# Fitting a nanobody to the strand and helices of YoeB

A site made of both strand and helix poses two chemical problems at once. Its polar backbone groups need precisely placed partners, while its mixture of oily and charged side chains needs a surface of matching shape and charge. The target here, the putative mRNA interferase YoeB, presented such a site to a nanobody.

Target sequence: MYTLYYTHDAKKDFKKIIKSNHKEICLQLLDLITQNPFQTPPPYKKLLGEHVGMYSRRINIQHRLFYEVDEKNKRIKILRMWNHYYDN

Starting nanobody: QWQLVESGGGLVQAGGSLRLSCTASGFSLALHPMGWYRQTAGNEREWVAFILLAGGTKYADSVKGRFTISRDNAKNTVYLQMNSLKPEDTAVYYCAAQGIDEDSDNPDGIYWGQGTPVTVSS

Folding the sequences together gives this model.
Amino acid sequence: MYTLYYTHDAKKDFKKIIKSNHKEICLQLLDLITQNPFQTPPPYKKLLGEHVGMYSRRINIQHRLFYEVDEKNKRIKILRMWNHYYDN
Amino acid sequence: QWQLVESGGGLVQAGGSLRLSCTASGFSLALHPMGWYRQTAGNEREWVAFILLAGGTKYADSVKGRFTISRDNAKNTVYLQMNSLKPEDTAVYYCAAQGIDEDSDNPDGIYWGQGTPVTVSS
């Protein structure tokens, strides 16, 4: 089982999510990746180019869960969970 | 600061029950998968039970069917209900939180409580 780490941005995003209609889906995705960050279904995207090492999962049409995986140390860094893309 | 405080430990006869509690302060349990671990003298800590953010649970084989982990986010507390206790369940029980902030001083990514001793006598 992996250990989750939250960035400051992810913690702010979580405060918005917990008050939204998307809370349960987000918690389920976090639990899913904690157990296996590469589990399919549901699908994930492995980002390429300047975002190499980053993964994306769909929360809904507007929001994505972005994370990085450190398989050696069994850690997952949660980057964002409110925006569509990790595009600044 | 973050703090986890366990309670509910004590002396109980084999076959008895105890309920352990772990209350967090300084942070919200809602963000963190939570677990119970135990340690006997001369041994490393052993995982006992785990509860996920959406409520899924996992148990060590040695406690399945006897122990139940639960959480109450409104009270910022996680519980371990221990039934049908055996002498081999004697240990110090530790509450643990995962999903630590990347800026935390906790390099292991797990924040530990102080522990509560449990003794199960014959």

Residues are numbered sequentially along each chain, rather than by an antibody scheme, and every change was made in the binder. All structures and binding outcomes came from computation, and none from experiment. Each mutant was built from the best design so far and compared with it.

## I100->G

The change I100->G, in the binder's CDR3 loop, was predicted to strengthen binding greatly. Isoleucine had rested against target Y5 and formed a backbone hydrogen bond with target L4. Glycine gave up the side-chain contact but paired its backbone with both L4 and Y6. Its flexibility probably let the loop lie along the target strand more easily. The change was carried forward.

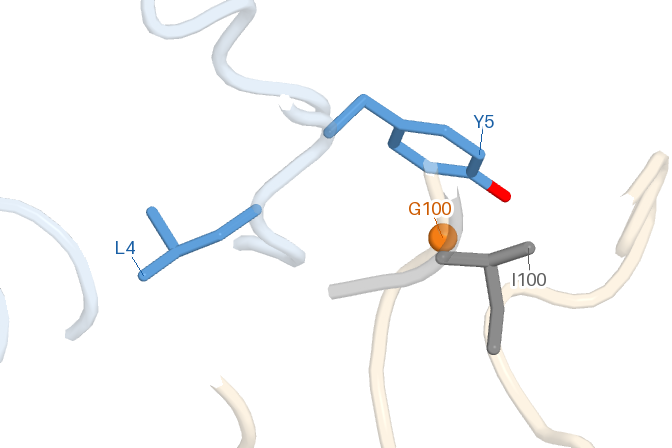
I100->G beside target L4 and Y5, with the old side chain in gray, the new residue in orange and target residues in blue. Each close-up shows one of several predicted models, with close polar atoms joined by dashes; the discussion ignores those that don't recur across predictions.

## L52->Y

In CDR2, L52->Y left predicted binding about the same. Leucine lay against D31 on a target helix, and tyrosine reached target Q35 as well. Covering more of this polar surface brought no evident benefit, so leucine stayed.

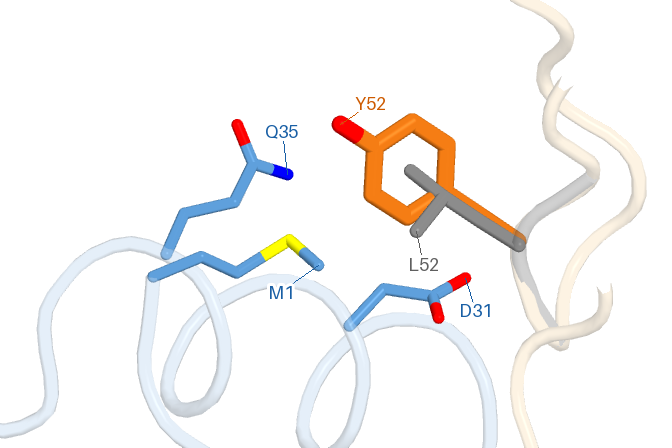
L52->Y with target M1, D31 and Q35.

## G99->D

Binding was predicted to weaken greatly with G99->D in CDR3. Glycine had only grazed target T3, L4 and Y5, and the mutant could not be placed reliably on the target. There may have been too little room beside the strand for a side chain, although no dependable contacts were available to show this. Glycine was retained.

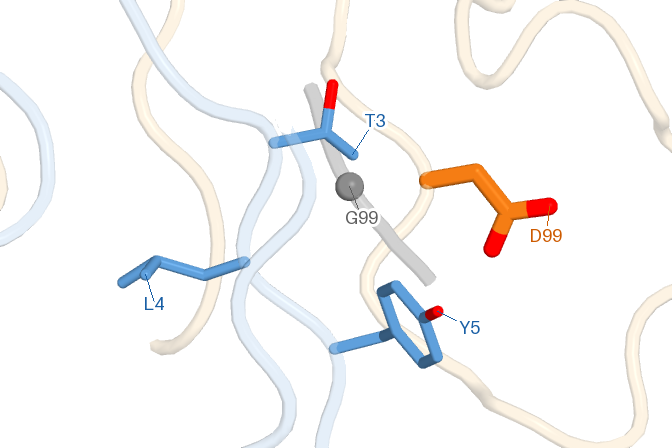
G99->D with target T3, L4 and Y5.

## G100->P

The G100->P change was predicted to weaken binding severely. Glycine had paired with the backbone of target L4 and Y6, whereas the proline mutant gave no trustworthy bound arrangement. Proline lacks an amide hydrogen and restricts backbone angles, either of which could have disrupted the pairing. The mutant was set aside.

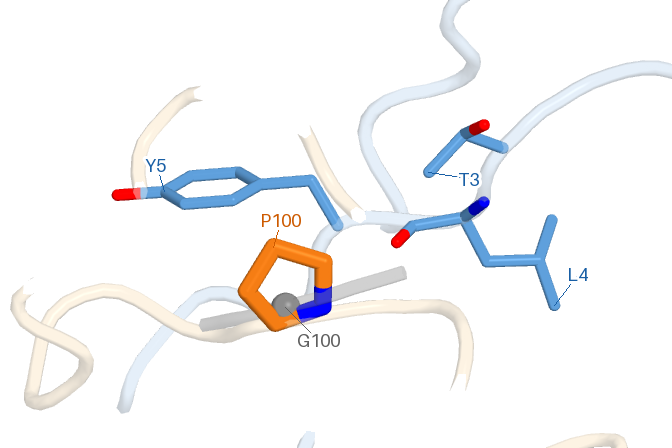
G100->P near target T3, L4 and Y5.

## L31->M

In CDR1, L31->M was predicted to strengthen binding. Leucine had contacted target Y6 and F14 while its backbone hydrogen-bonded to Y6. Methionine preserved all of this and also lay against target K11. Its longer, unbranched side chain probably fitted better between the strand and the neighboring helix, where lysine offers a hydrocarbon stem as well as a charge. M31 joined G100 in the best design so far.

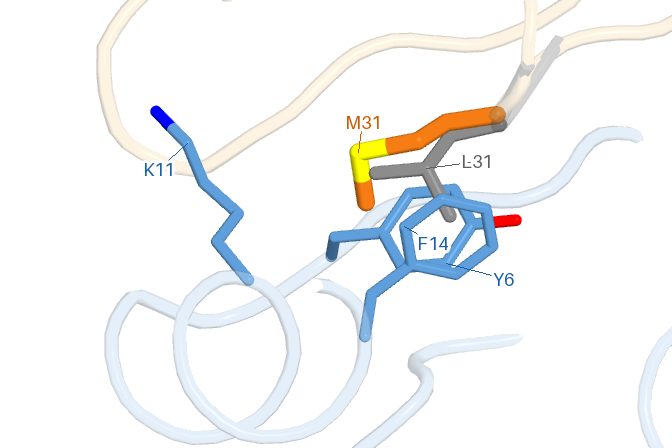
L31->M among target Y6, K11 and F14.

## G99->M

A large weakening of binding was predicted for G99->M. Methionine only brushed target T3 and L4, adding little to glycine's light contact. Elsewhere, binder E102 gained contact with target Y5, but binder A30 left target F14, binder Q98 left target T3, and binder D105 lost its salt bridge to target R75. Accommodating the side chain apparently shifted the surrounding interface, and the change was dropped.

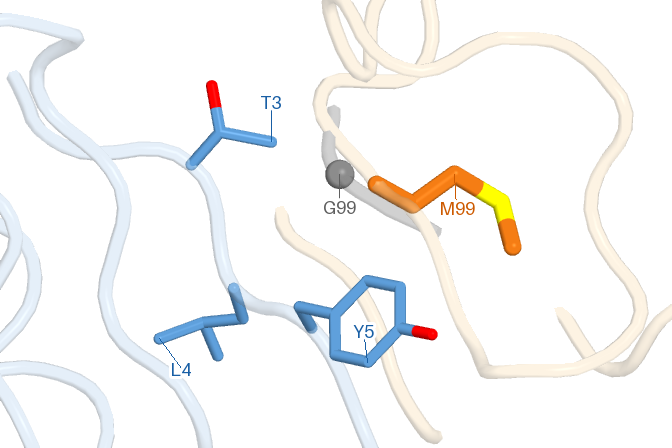
G99->M beside target T3, L4 and Y5.

## L53->I

The CDR2 change L53->I made little difference to predicted binding. Isoleucine kept the contacts with target L27 and L30 and the backbone hydrogen bond to target D31, though it no longer pressed against D31. This oily helical patch seemed to accept either isomer. Leucine remained.

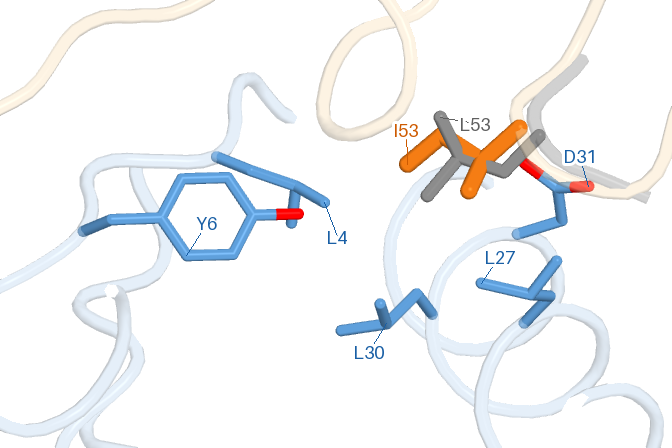
L53->I with target L4, Y6, L27, L30 and D31.

## A30->M/E102->K

Together, A30->M/E102->K were predicted to weaken binding. In CDR1, methionine kept alanine's contact with target F14 and added I18. In CDR3, lysine rested on target Y5, giving up glutamate's hydrogen bonds to the backbone of target Y6 and H8. Binder D101 also lost packing against target Y6 and K11, and binder D103 lost its salt bridge to K11. A positive charge may have unsettled this acidic loop, but neither change was tested alone. Neither was kept.

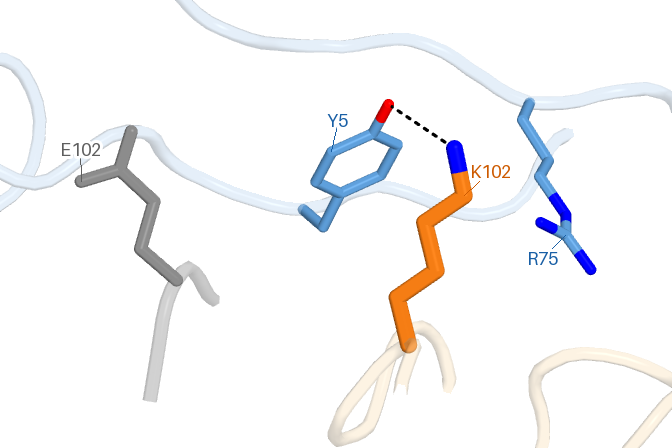
E102->K near target Y5 and R75, with the old binder superimposed on the new pose.

## E102->Q

Predicted binding was essentially unchanged by E102->Q. Like glutamate, glutamine hydrogen-bonded to the backbone of target Y6 and H8 and lay against H8, and it also touched target T7. The negative charge therefore seemed dispensable when those bonds survived. The best design so far kept E102.

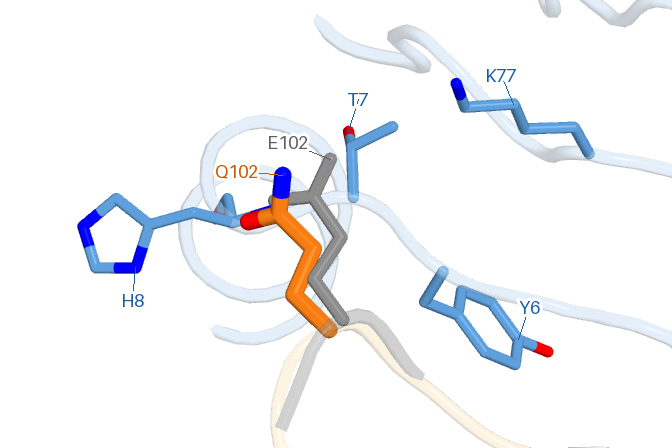
E102->Q with target Y6, T7, H8 and K77.

## M31->Y/D101->W

The pair M31->Y/D101->W was predicted to weaken binding greatly. Tyrosine retained the backbone hydrogen bond to target Y6 and contact with F14, but lost methionine's packing against Y6 and K11. In CDR3, tryptophan still touched target Y6 and K11 but could not replace aspartate's salt bridge to K11. New interactions, including a salt bridge from binder E102 to target K77, did not compensate. Poorer fit, lost charge pairing or both could have been responsible, and the mutant was discarded.

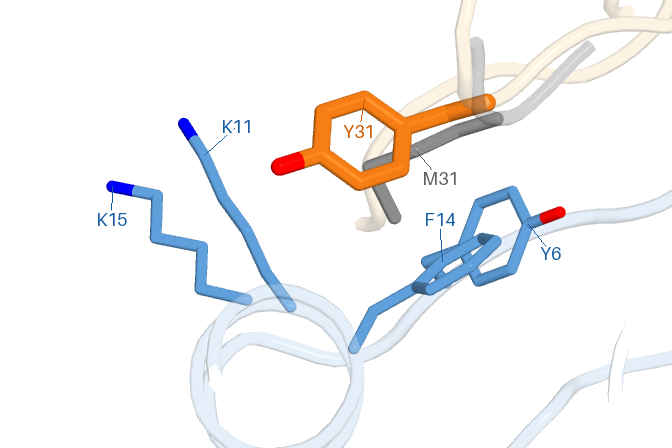
M31->Y beside target Y6, K11, F14 and K15.

## G100->I

Restoring the starting residue with G100->I was predicted to weaken binding. Glycine's backbone bonds to target L4 and Y6 disappeared, and isoleucine made no consistent contact. Neighboring binder D101 also lost its packing against target Y6 and K11. This again suggested that glycine helped seat the loop, and G100 stayed.

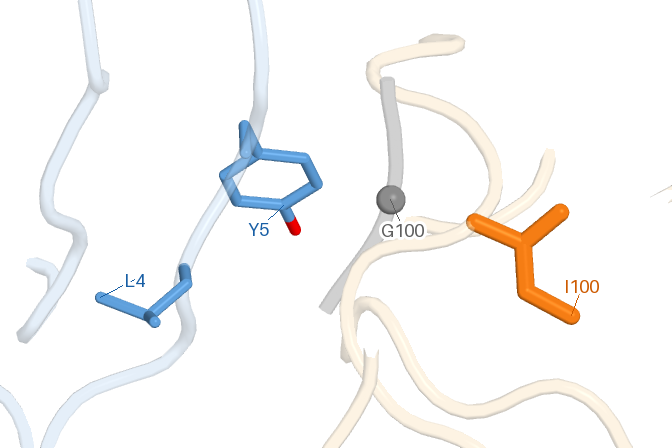
G100->I next to target L4 and Y5.

## L52->K/G100->Y

Binding was predicted to weaken with L52->K/G100->Y. Lysine touched target D31 as leucine had, without forming a salt bridge. Tyrosine kept the backbone bonds to target L4 and Y6 and added contacts with T3 and Y5. However, binder Q98, D105 and N106 lost their respective interactions with target T3, R75 and Y5. The ring may have displaced other parts of CDR3, although its effect could not be separated from that of the lysine. Both changes were dropped.

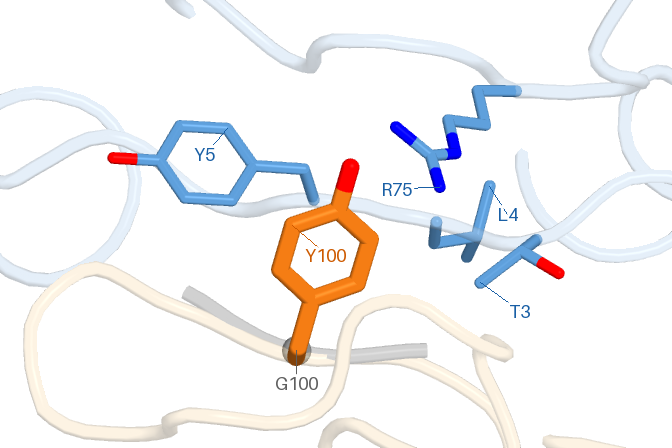
G100->Y with target T3, L4, Y5 and R75.

## H32->Y/Q98->H

The combination H32->Y/Q98->H was predicted to strengthen binding. In CDR1, histidine had touched target Y6, while the larger tyrosine spanned L4 and Y6, and binder P33 also settled against L4. In CDR3, glutamine had bonded to the backbone of target Y2 and touched T3, whereas histidine made a backbone-to-backbone hydrogen bond with L4.

Closer engagement around target L4 plausibly outweighed the losses elsewhere, which included contact between binder A30 and target F14. Neither change could be credited alone, and both were carried forward with M31 and G100.

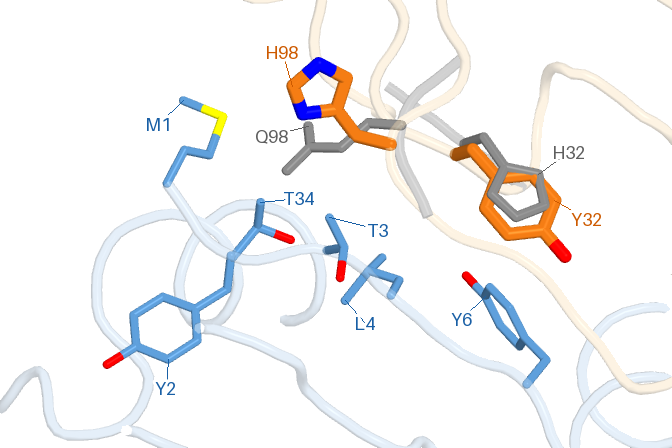
H32->Y/Q98->H with target M1, Y2, T3, L4, Y6 and T34.

## L52->I

No appreciable shift in binding was predicted for L52->I. Leucine now touched target M1 and D31, while isoleucine touched only D31, and binder A54 lost contact with target Q28. These contacts apparently mattered little. Leucine was retained.

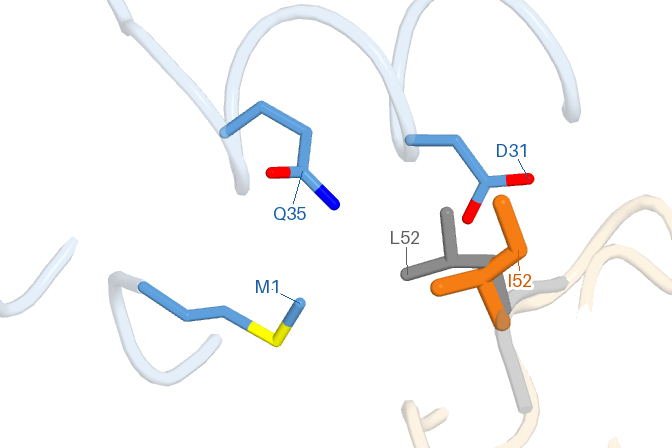
L52->I near target M1, D31 and Q35.

## M31->L/G100->P

With M31->L/G100->P, binding was predicted to weaken sharply. Leucine kept methionine's contacts with target Y6, K11 and F14. Proline rested on target Y5 but lost the backbone bonds to L4 and Y6, and the salt bridge from binder D103 to target K11 disappeared. The earlier single changes suggested that proline did most of the harm, with a possible contribution from leucine. The pair was not adopted.

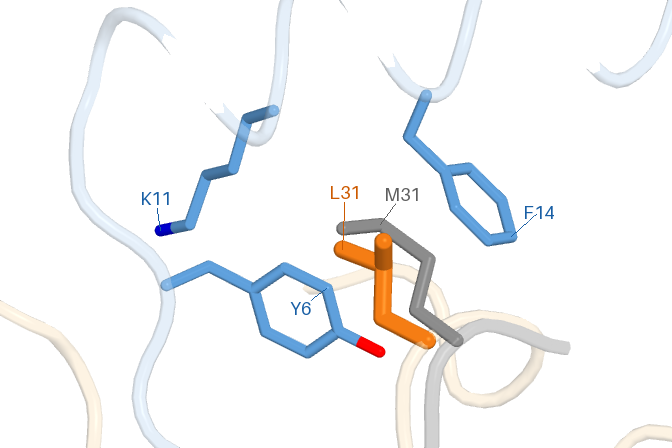
M31->L among target Y6, K11 and F14.

## G99->R

The G99->R change was predicted to weaken binding. Where glycine had skimmed target T3 and L4, arginine brought a positive charge close to target K11. Binder D101 lost its salt bridge to K11, and binder G100 lost its backbone bond to target Y6, although binder P33 and H98 gained contacts. Repulsion may have contributed, but acidic and neutral replacements had also fared poorly, pointing to a broader need for glycine's size or flexibility. G99 stayed.

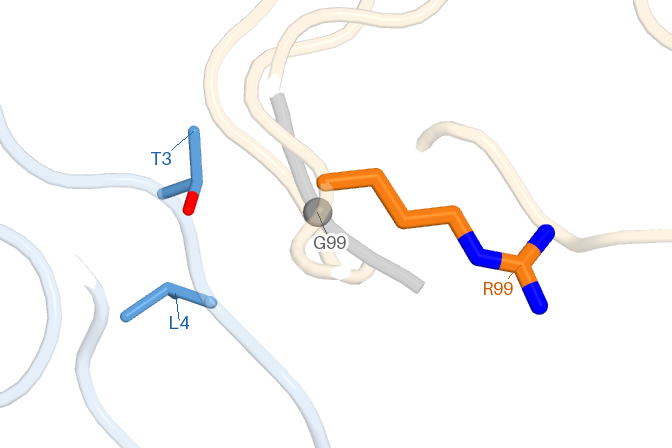
G99->R beside target T3 and L4.

## L53->M

Predicted binding held about steady with L53->M. Methionine kept the contact with target L30 and the backbone hydrogen bond to D31, while trading packing against target L27 for L4 and D31. The exchange appeared to be roughly even, so leucine remained.

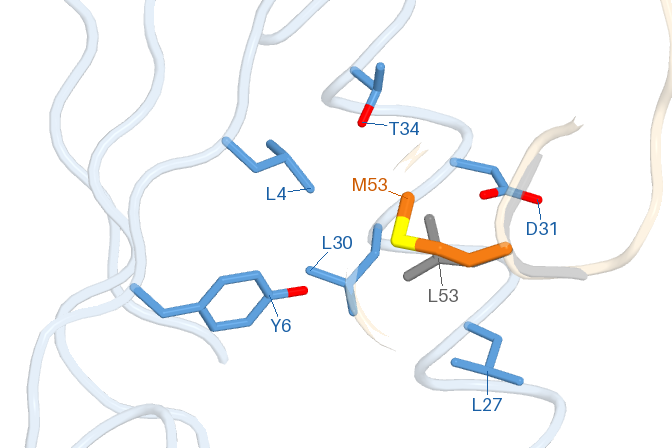
L53->M with target L4, Y6, L27, L30, D31 and T34.

## L31->M/H32->Y/Q98->H/I100->G

The best design overall carried L31->M/H32->Y/Q98->H/I100->G. It was predicted to bind far more strongly than the starting nanobody, and its interface was modelled with confidence.

Final sequence: QWQLVESGGGLVQAGGSLRLSCTASGFSLAMYPMGWYRQTAGNEREWVAFILLAGGTKYADSVKGRFTISRDNAKNTVYLQMNSLKPEDTAVYYCAAHGGDEDSDNPDGIYWGQGTPVTVSS

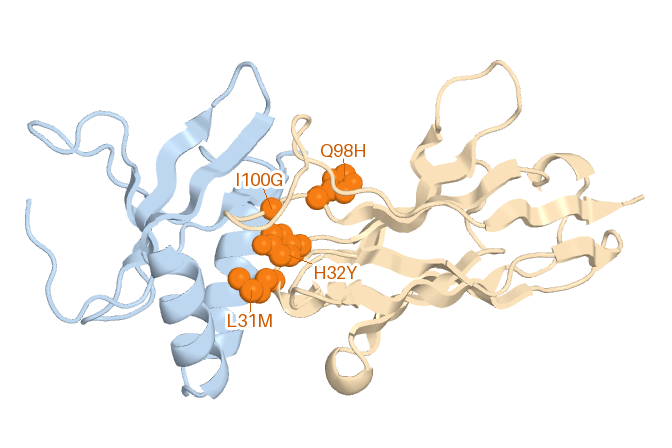
The whole final complex, with the target in pale blue, the binder in pale orange and side chains that differ from the start as orange spheres.

## What this target wants from a binder

Above all, the predictions favored a CDR3 that could pair its backbone with the target strand. Binder H98 bonded to target L4, and binder G100 to target L4 and Y6, with glycine preferred at both 99 and 100. Further along the loop, acidic D101, E102 and D103 formed salt bridges with target K11, although glutamine had served about equally well at 102.

In CDR1, the predictions favored a flexible hydrophobic methionine at 31, against target Y6, K11 and F14. They also favored an aromatic tyrosine at 32, over target L4 and Y6, at least when paired with binder H98. CDR2 was more permissive. Binder position 53 accepted leucine, isoleucine or methionine against the target helix, and position 52 accepted leucine, isoleucine or tyrosine.

The predictions argued against side chains at binder position 99 and against bulk or, especially, proline at 100. Lysine at 102 and large aromatics at 31 and 101 were also suspect, though tested only in pairs. Added side-chain contact did not improve predicted binding when it came at the expense of backbone pairing with target L4 and Y6 or the salt bridges to target K11.